# Side-chain replacements in a minibinder against an Hpt domain-containing protein

The target was an Hpt domain-containing protein from *Desulfobotulus*.

Target sequence: MTDFKQLAGDLGLETADFLELTALFIQTTMRDIEGLEKALEDQNAEAVKDIAHTIKGAAGNLGFKAIYILATVGEKNASEGKLRVLASLPAALKKEVTTLQKAL

Starting minibinder: MDEVEEVLYRFLRLARAYFRAFFTVLKRNGKNPDDVRRYFPNFLDFVPRLFELFPELLERLQRQRRRRRHQ

Folding the sequences together gives this model.
Amino acid sequence: MTDFKQLAGDLGLETADFLELTALFIQTTMRDIEGLEKALEDQNAEAVKDIAHTIKGAAGNLGFKAIYILATVGEKNASEGKLRVLASLPAALKKEVTTLQKAL
Amino acid sequence: MDEVEEVLYRFLRLARAYFRAFFTVLKRNGKNPDDVRRYFPNFLDFVPRLFELFPELLERLQRQRRRRRHQ
């Protein structure tokens, strides 16, 4: 369950500001997930790593723990060249981001 | 121009809020230098995305530069 008021308060942010940042996060992360799909299709481990790193940082900064954990797994495995185990990562990320979007 | 100022103010407000979130996370991790190294580059990657919310600001500045040709 997503409690935006609690998340904003945990970060010391006004709820309205946190909601605007969350909307931006959703928009940009959906785009990043599309890039992640392409990078996986191309077997481009460096691009997978870089995109996962970006998602991880934004999610960590805003307290979206599930997304942070998924992105961390993506970054770590991509840095080791292990792309096969990441086949389901874009779908899992998209599910979590969609949950945020529906909660807005 | 009030519209340009309003868009810039919104950008600065959101950037400030994101800075506060970063420092809150850093403080919770005891301001560990490894955490700064890990999180600060990700913060810098997110900042350009704030510009994606304000394409009208860029368009207005470009138009203003063209209109200033005679002075």

All structures and binding outcomes described here were computational predictions, and none was measured.

## Arg38→Asp/Asp45→Arg

The first step changed two residues in the binder's second helix. Arg38 had no stable contact with the target, and Asp45 only grazed target His53 and Thr54. The model suggested that the pair enhanced recognition, and both replacements were kept. Asp38 remained uninvolved, whereas Arg45 formed a salt bridge with target Asp50 and a hydrogen bond to Thr54. A long cation plausibly suited this site better than a short acid, although neither replacement was tested alone.

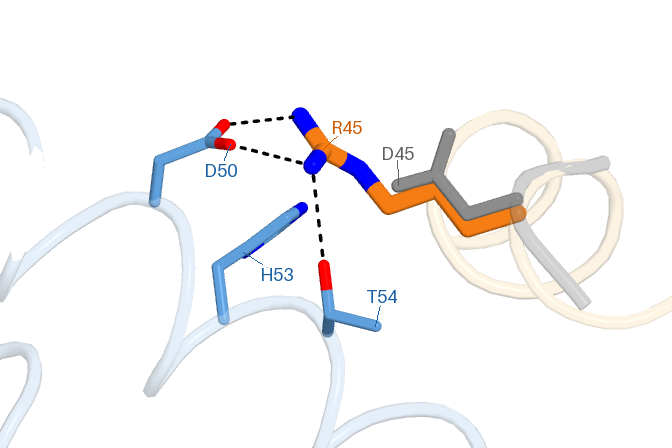
Asp45→Arg, with the old side chain in gray, the new one in orange, and target Asp50, His53 and Thr54 in blue. In every panel, a dashed line is a polar contact in that particular model; only those that persist from model to model count as bonds in the text.

## Arg13→Tyr/Ala21→Thr/Asn42→Asp/Glu52→Arg

In the binder's first helix, Arg13 paired with target Asp17 and Glu20, and Ala21 rested against target Leu11. In the second, Asn42 hydrogen-bonded to target His53, and Glu52 paired with target Arg31. The variant was predicted to bind far more loosely than the best design so far and was discarded. It could not be placed reliably on the target, so the loss of complementary charges was only a possible cause.

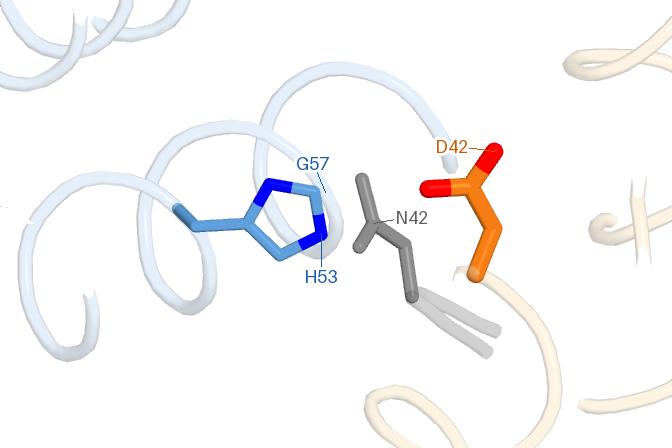
Asn42→Asp beside target His53 and Gly57.

## Arg13→Gln/Ala21→Met/Asn42→Lys/Arg45→Ser

This step revisited binder Arg13, Ala21 and Asn42, and also replaced Arg45, the partner of target Asp50 and Thr54. Computed binding fell sharply, and the set was dropped. No dependable complex emerged. Removing two arginines from acidic partners or crowding target Leu11 could each have contributed.

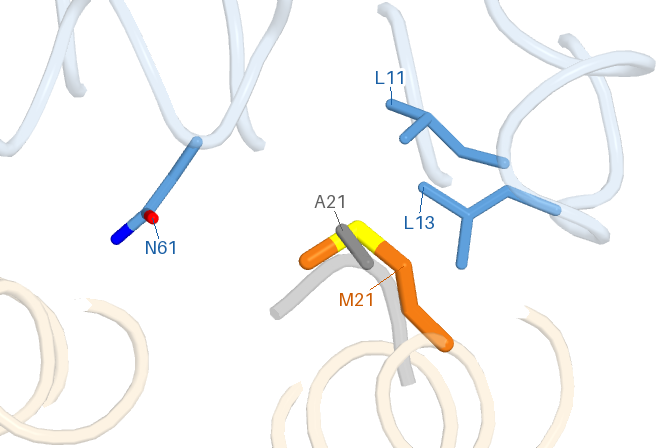
Ala21→Met with target Leu11, Leu13 and Asn61.

## Asn42→Asp/Leu53→Asp/Leu57→Arg/Gln71→Pro

On the second helix, Asn42 touched target His53 and Gly57, and Leu53 lay against target Leu24. Binder Leu57 and the terminal Gln71 had no lasting contacts. These replacements were predicted to leave the binder better able to bind, and all were carried forward. Asp42 kept the hydrogen bond to target His53, while Asp53 only brushed target Leu24, which also lost contact with binder Leu50. The contacts did not explain the gain, but aspartate at binder position 42 was evidently tolerable.

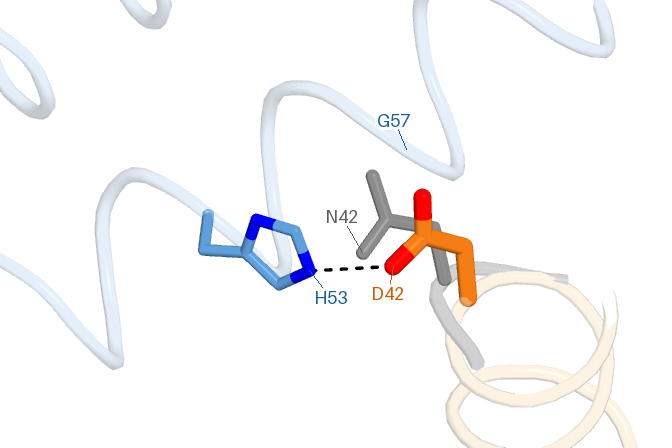
Asn42→Asp with target His53 and Gly57.

## Arg45→Asp/Arg49→Pro

Binder Arg45 engaged target Asp50, His53 and Thr54. One turn along, Arg49 lay against target Thr28 and paired with Asp32, close to the like charge of target Arg31. The model suggested that replacing both hindered recognition, and the arginines stayed. Neither new residue made more than glancing contact, and both salt bridges disappeared. Proline, lacking a backbone amide hydrogen, may also have disturbed the helix.

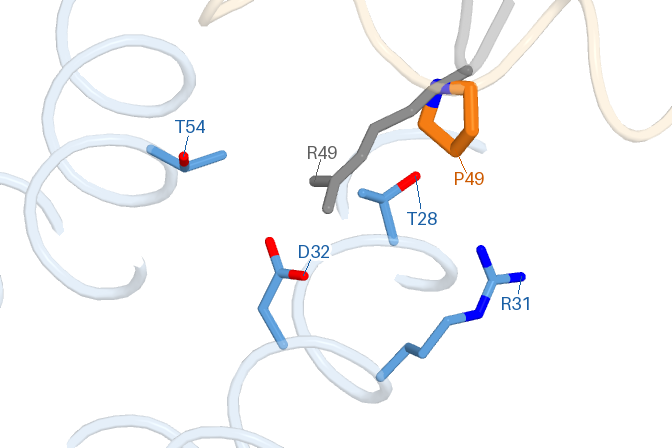
Arg49→Pro with target Thr28, Arg31, Asp32 and Thr54.

## Arg49→Val/Arg60→Trp

Binder Arg49, the partner of target Asp32, was next replaced together with Arg60, a second-helix residue without regular target contact. Predicted binding was looser than for the best design so far, and the pair was set aside. Val49 packed against target Leu24, Gln27 and Thr28, but the salt bridge was gone, as was binder Asp42's hydrogen bond to target His53. Added packing apparently did not repay the polar losses, though an effect of Trp60 could not be excluded.

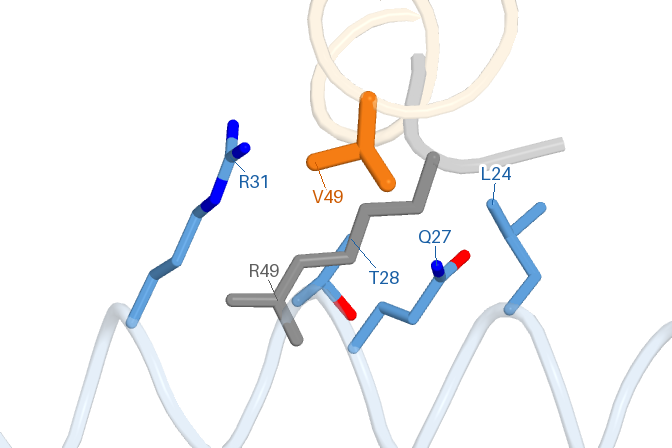
Arg49→Val with target Leu24, Gln27, Thr28 and Arg31, the old binder superimposed on the new pose.

## Ala15→Val

Ala15, in the binder's first helix, made no persistent contact with the target. Computed binding rose with valine, which was retained. Val15 also stayed out of the interface, while binder Leu50 gained contact with target Leu21 and binder Phe46 lost contact with target Leu24. The larger side chain may have adjusted how the binder's helices sat together.

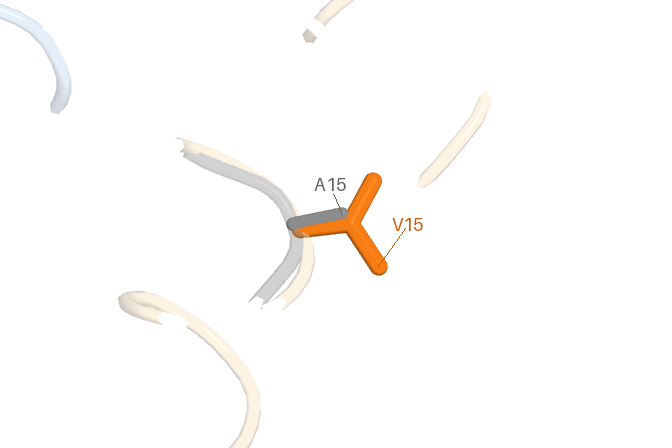
Ala15→Val, with no target residue near enough to be drawn.

## Arg13→Lys

Binder Arg13 lay against target Asp17 and formed salt bridges with both Asp17 and Glu20. Lysine was predicted to leave the binder far less able to bind and was rejected. Lys13 kept only the bridge to target Asp17. Since the charge was unchanged, the result pointed to geometry: arginine's broad guanidinium group can span neighbouring carboxylates more readily than lysine's single amine.

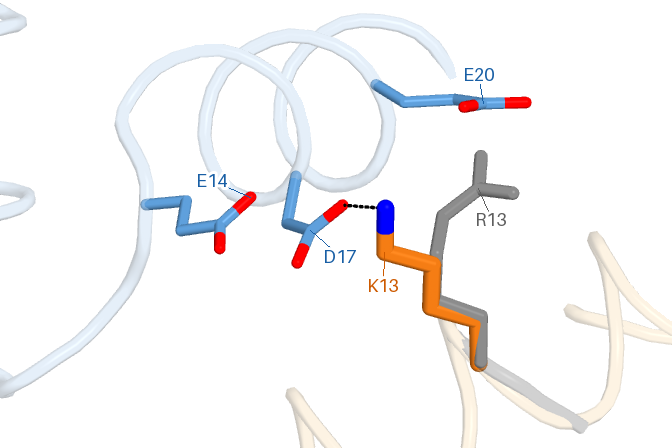
Arg13→Lys with target Glu14, Asp17 and Glu20.

## Arg13→Tyr/Arg28→Leu

The same bridging arginine was replaced along with Arg28, which hydrogen-bonded from the first helix to the backbone of target Asp10. The model suggested that this greatly hindered recognition, so neither replacement was kept. Tyr13 packed against and hydrogen-bonded to target Asp17 but could form no salt bridge, and Leu28 had no side-chain donor for the target backbone. Both losses may have mattered.

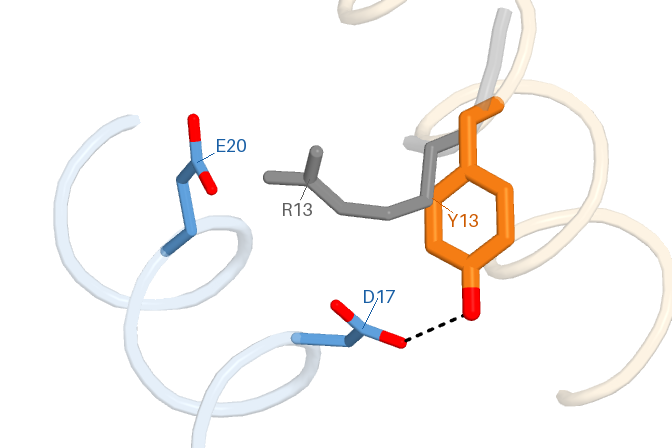
Arg13→Tyr beside target Asp17 and Glu20.

## Phe22→Ile

Phe22, in the first helix, was linked to target Asn61 by a backbone hydrogen bond. The isoleucine variant was predicted to bind much more loosely than the best design so far and was discarded. Ile22 packed against target Asn61 without that bond, and binder Phe46 lost contact with target Ala58. A β-branched side chain may have fitted poorly in the space the ring had filled.

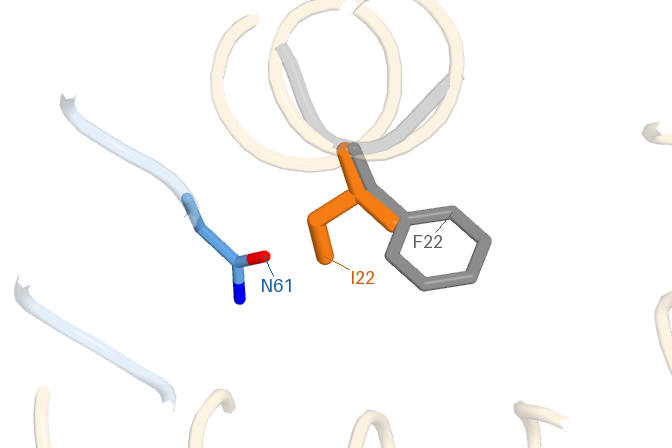
Phe22→Ile beside target Asn61.

## Arg13→Lys/Ala21→Leu

This step altered binder Arg13, between target Asp17 and Glu20, and binder Ala21, against target Leu11. Computed binding dropped steeply, and the pair was abandoned. The bound arrangement was too uncertain to interpret. Because Lys13 alone had already been very unfavorable, the contribution of leucine could not be separated.

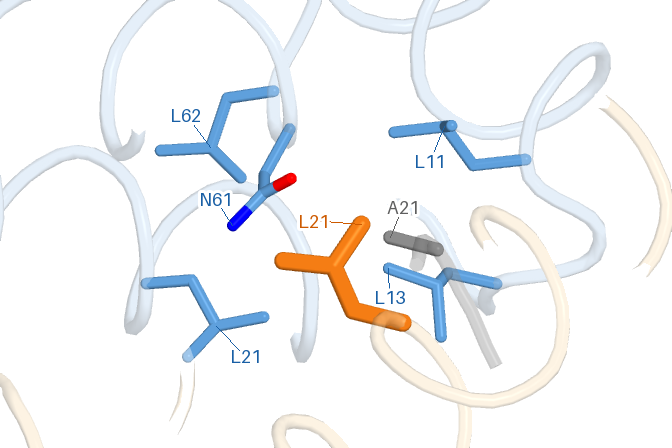
Ala21→Leu among target Leu11, Leu13, Leu21, Asn61 and Leu62.

## Ala21→Arg

Binder Ala21, whose methyl group met target Leu11, was then replaced alone. Arginine was predicted to leave the binder much less able to bind, and alanine stayed. Arg21 still touched target Leu11 and added a hydrogen bond to the backbone of Asn61. However, binder Thr24 and Arg28 lost their hydrogen bonds to the backbones of target Leu11 and Asp10, respectively. Its bulk probably displaced these neighbours from the target.

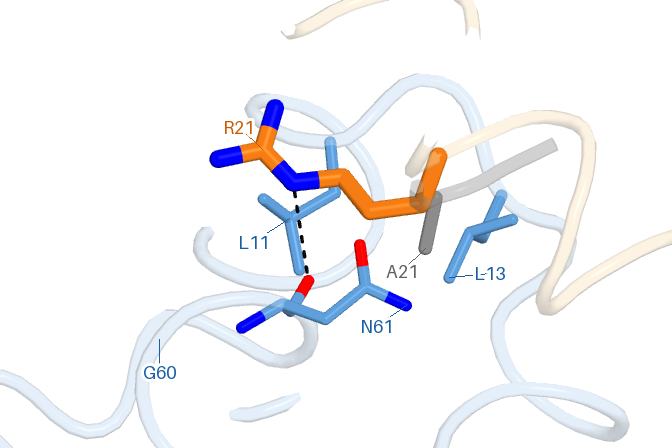
Ala21→Arg with target Leu11, Leu13, Gly60 and Asn61.

## Asp53→Met

Asp53, on the binder's second helix, made only marginal contact with target Leu24. The model suggested that methionine strongly hindered recognition, and it was not adopted. Met53 found no stable partner, and binder Leu50 shifted from target Leu21 to Leu24. These changes hardly explained so large a loss, although a preference for a polar residue would also fit the earlier gain that included Leu53→Asp.

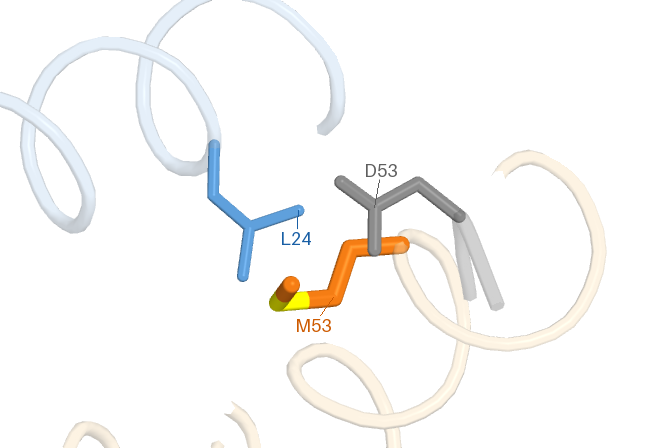
Asp53→Met near target Leu24.

## Leu14→Val/Arg49→Ala

Leu14, on the first helix, packed against target Glu20 and Leu21, while Arg49, on the second, engaged target Thr28 and Asp32. Predicted binding was far looser than for the best design so far, and both original residues remained. No trustworthy pose was obtained. The shorter side chains presumably sacrificed packing on one helix and a salt bridge on the other.

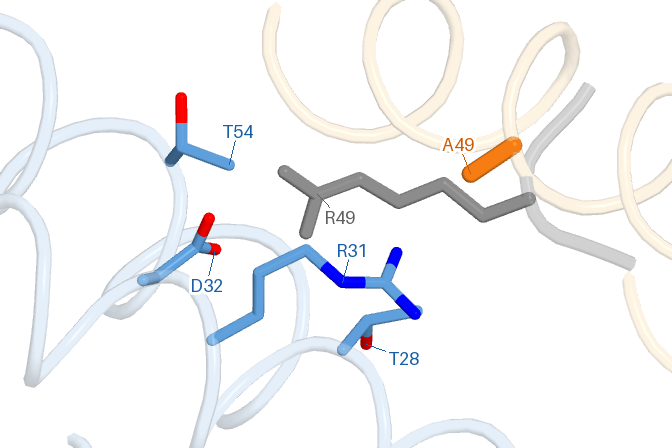
Arg49→Ala with target Thr28, Arg31, Asp32 and Thr54.

## Phe23→Leu

Phe23, in the binder's first helix, had no sustained contact with the target. Computed binding went up with leucine, which was carried forward. Leu23 did not engage the target either. Binder Tyr18 and Phe22 exchanged their backbone hydrogen bonds to target Asn61 for a side-chain hydrogen bond and packing, respectively, and binder Asp53 settled against target Leu24. The benefit was probably indirect, through repacking within the binder.

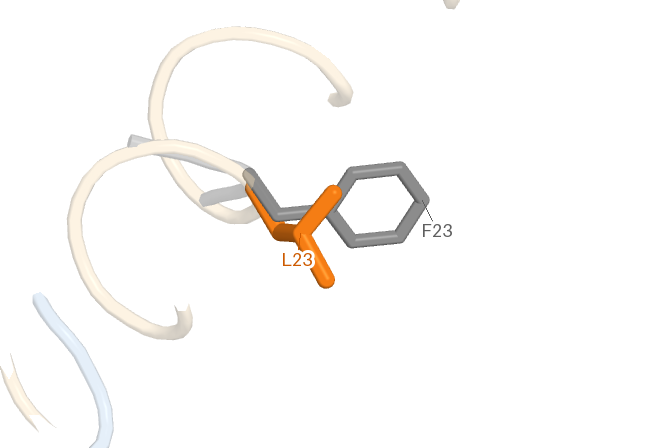
Phe23→Leu, with no target residue close enough to be shown.

## Glu52→Arg/Arg57→Met

On the second helix, Glu52 formed a salt bridge with target Arg31, and Arg57 had by now acquired one with target Glu20. The replacements were predicted to leave the binder less able to bind and were dropped. Arg52 reached target Asp32 and the backbone of Thr28 but sat beside the positive Arg31, while Met57 packed against target Leu24. Binder Asp42 and Arg45 lost their hydrogen bonds to the target. Repulsion and lost polar contacts probably outweighed the gains.

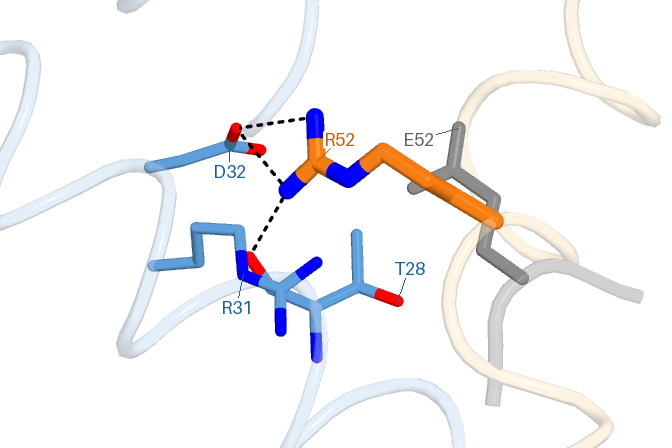
Glu52→Arg with target Thr28, Arg31 and Asp32, the old binder superimposed on the new pose.

## Ala17→Asp/Tyr18→Trp/Asp42→Leu/Arg49→Glu

In the first helix, Ala17 touched target Asp17, and Tyr18 lay among target Leu21, Asn61 and Leu62. In the second, Asp42 bonded to target His53 and Arg49 to target Asp32. The model suggested that the set severely hindered recognition, and it was rejected. Without a reliable pose, no single cause could be assigned, but the new acids at binder positions 17 and 49 would both have faced target aspartates.

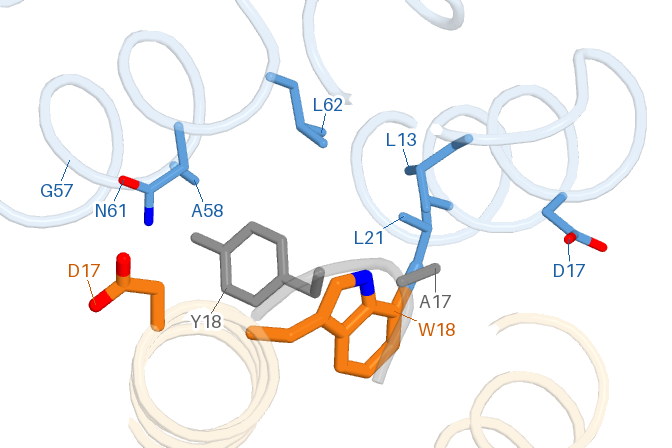
Tyr18→Trp and Ala17→Asp with target Leu13, Asp17, Leu21, Gly57, Ala58, Asn61 and Leu62.

## Tyr18→His/Arg45→Ala

Binder Tyr18 combined packing against target Leu21 and Leu62 with a hydrogen bond to Asn61, while binder Arg45 at this stage engaged only target Thr54. The variant was predicted to bind more loosely than the best design so far and was not kept. His18 preserved the contacts with target Leu21 and Asn61 but no longer reached Leu62, and Ala45 made no stable contact. Reduced reach at either position could have accounted for the decline.

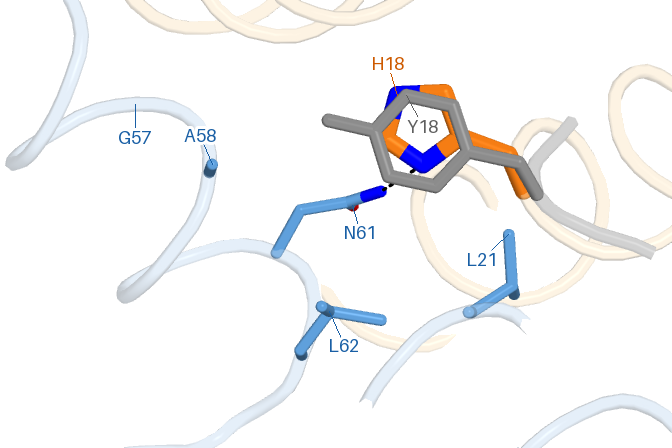
Tyr18→His with target Leu21, Gly57, Ala58, Asn61 and Leu62.

## Ala15→Val/Phe23→Leu/Arg38→Asp/Asn42→Asp/Asp45→Arg/Leu53→Asp/Leu57→Arg/Gln71→Pro

The best design overall carried these eight replacements. Its interface was modelled with confidence, and its predicted binding was far better than that of the starting minibinder.

Final sequence: MDEVEEVLYRFLRLVRAYFRAFLTVLKRNGKNPDDVRDYFPDFLRFVPRLFEDFPERLERLQRQRRRRRHP

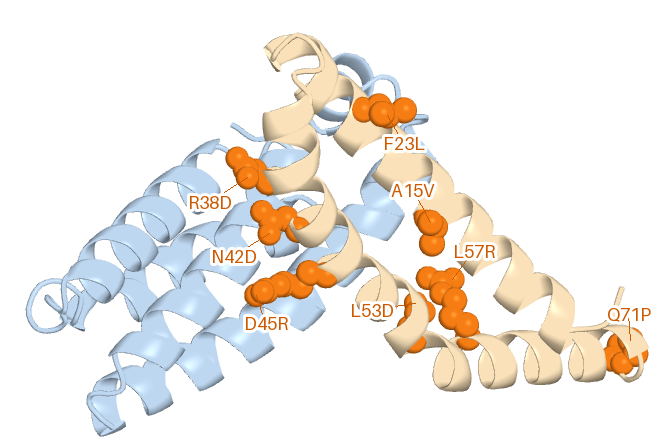
The final complex, with the target in pale blue, the binder in pale orange, and side chains that differ from the start as orange spheres.

On the binder's first helix, the predictions favored arginine at position 13 to span target Asp17 and Glu20, where even lysine fell far short. They also favored Leu14 and the large aromatic Tyr18 against target Leu21, and Phe22 beside target Asn61. A small residue at position 21 appeared to let binder Thr24 and Arg28 reach the target backbone. Outside the interface, binder Val15 and Leu23 each improved predicted binding.

On the second helix, the favored design placed Phe46 against target Phe25 and Ala58, and Leu50 against target Leu21. Charged binder residues surrounded this nonpolar patch: Asp42 met target His53, Arg45 met Thr54, Arg49 met Asp32, Glu52 met Arg31, and Arg57 met Glu20. These pairings were varied only in combinations, so their individual worth remained uncertain. The predictions argued against bulk at binder position 21, isoleucine at 22 and methionine at 53, and, more tentatively, against placing like charges together or trading salt bridges for nonpolar contact.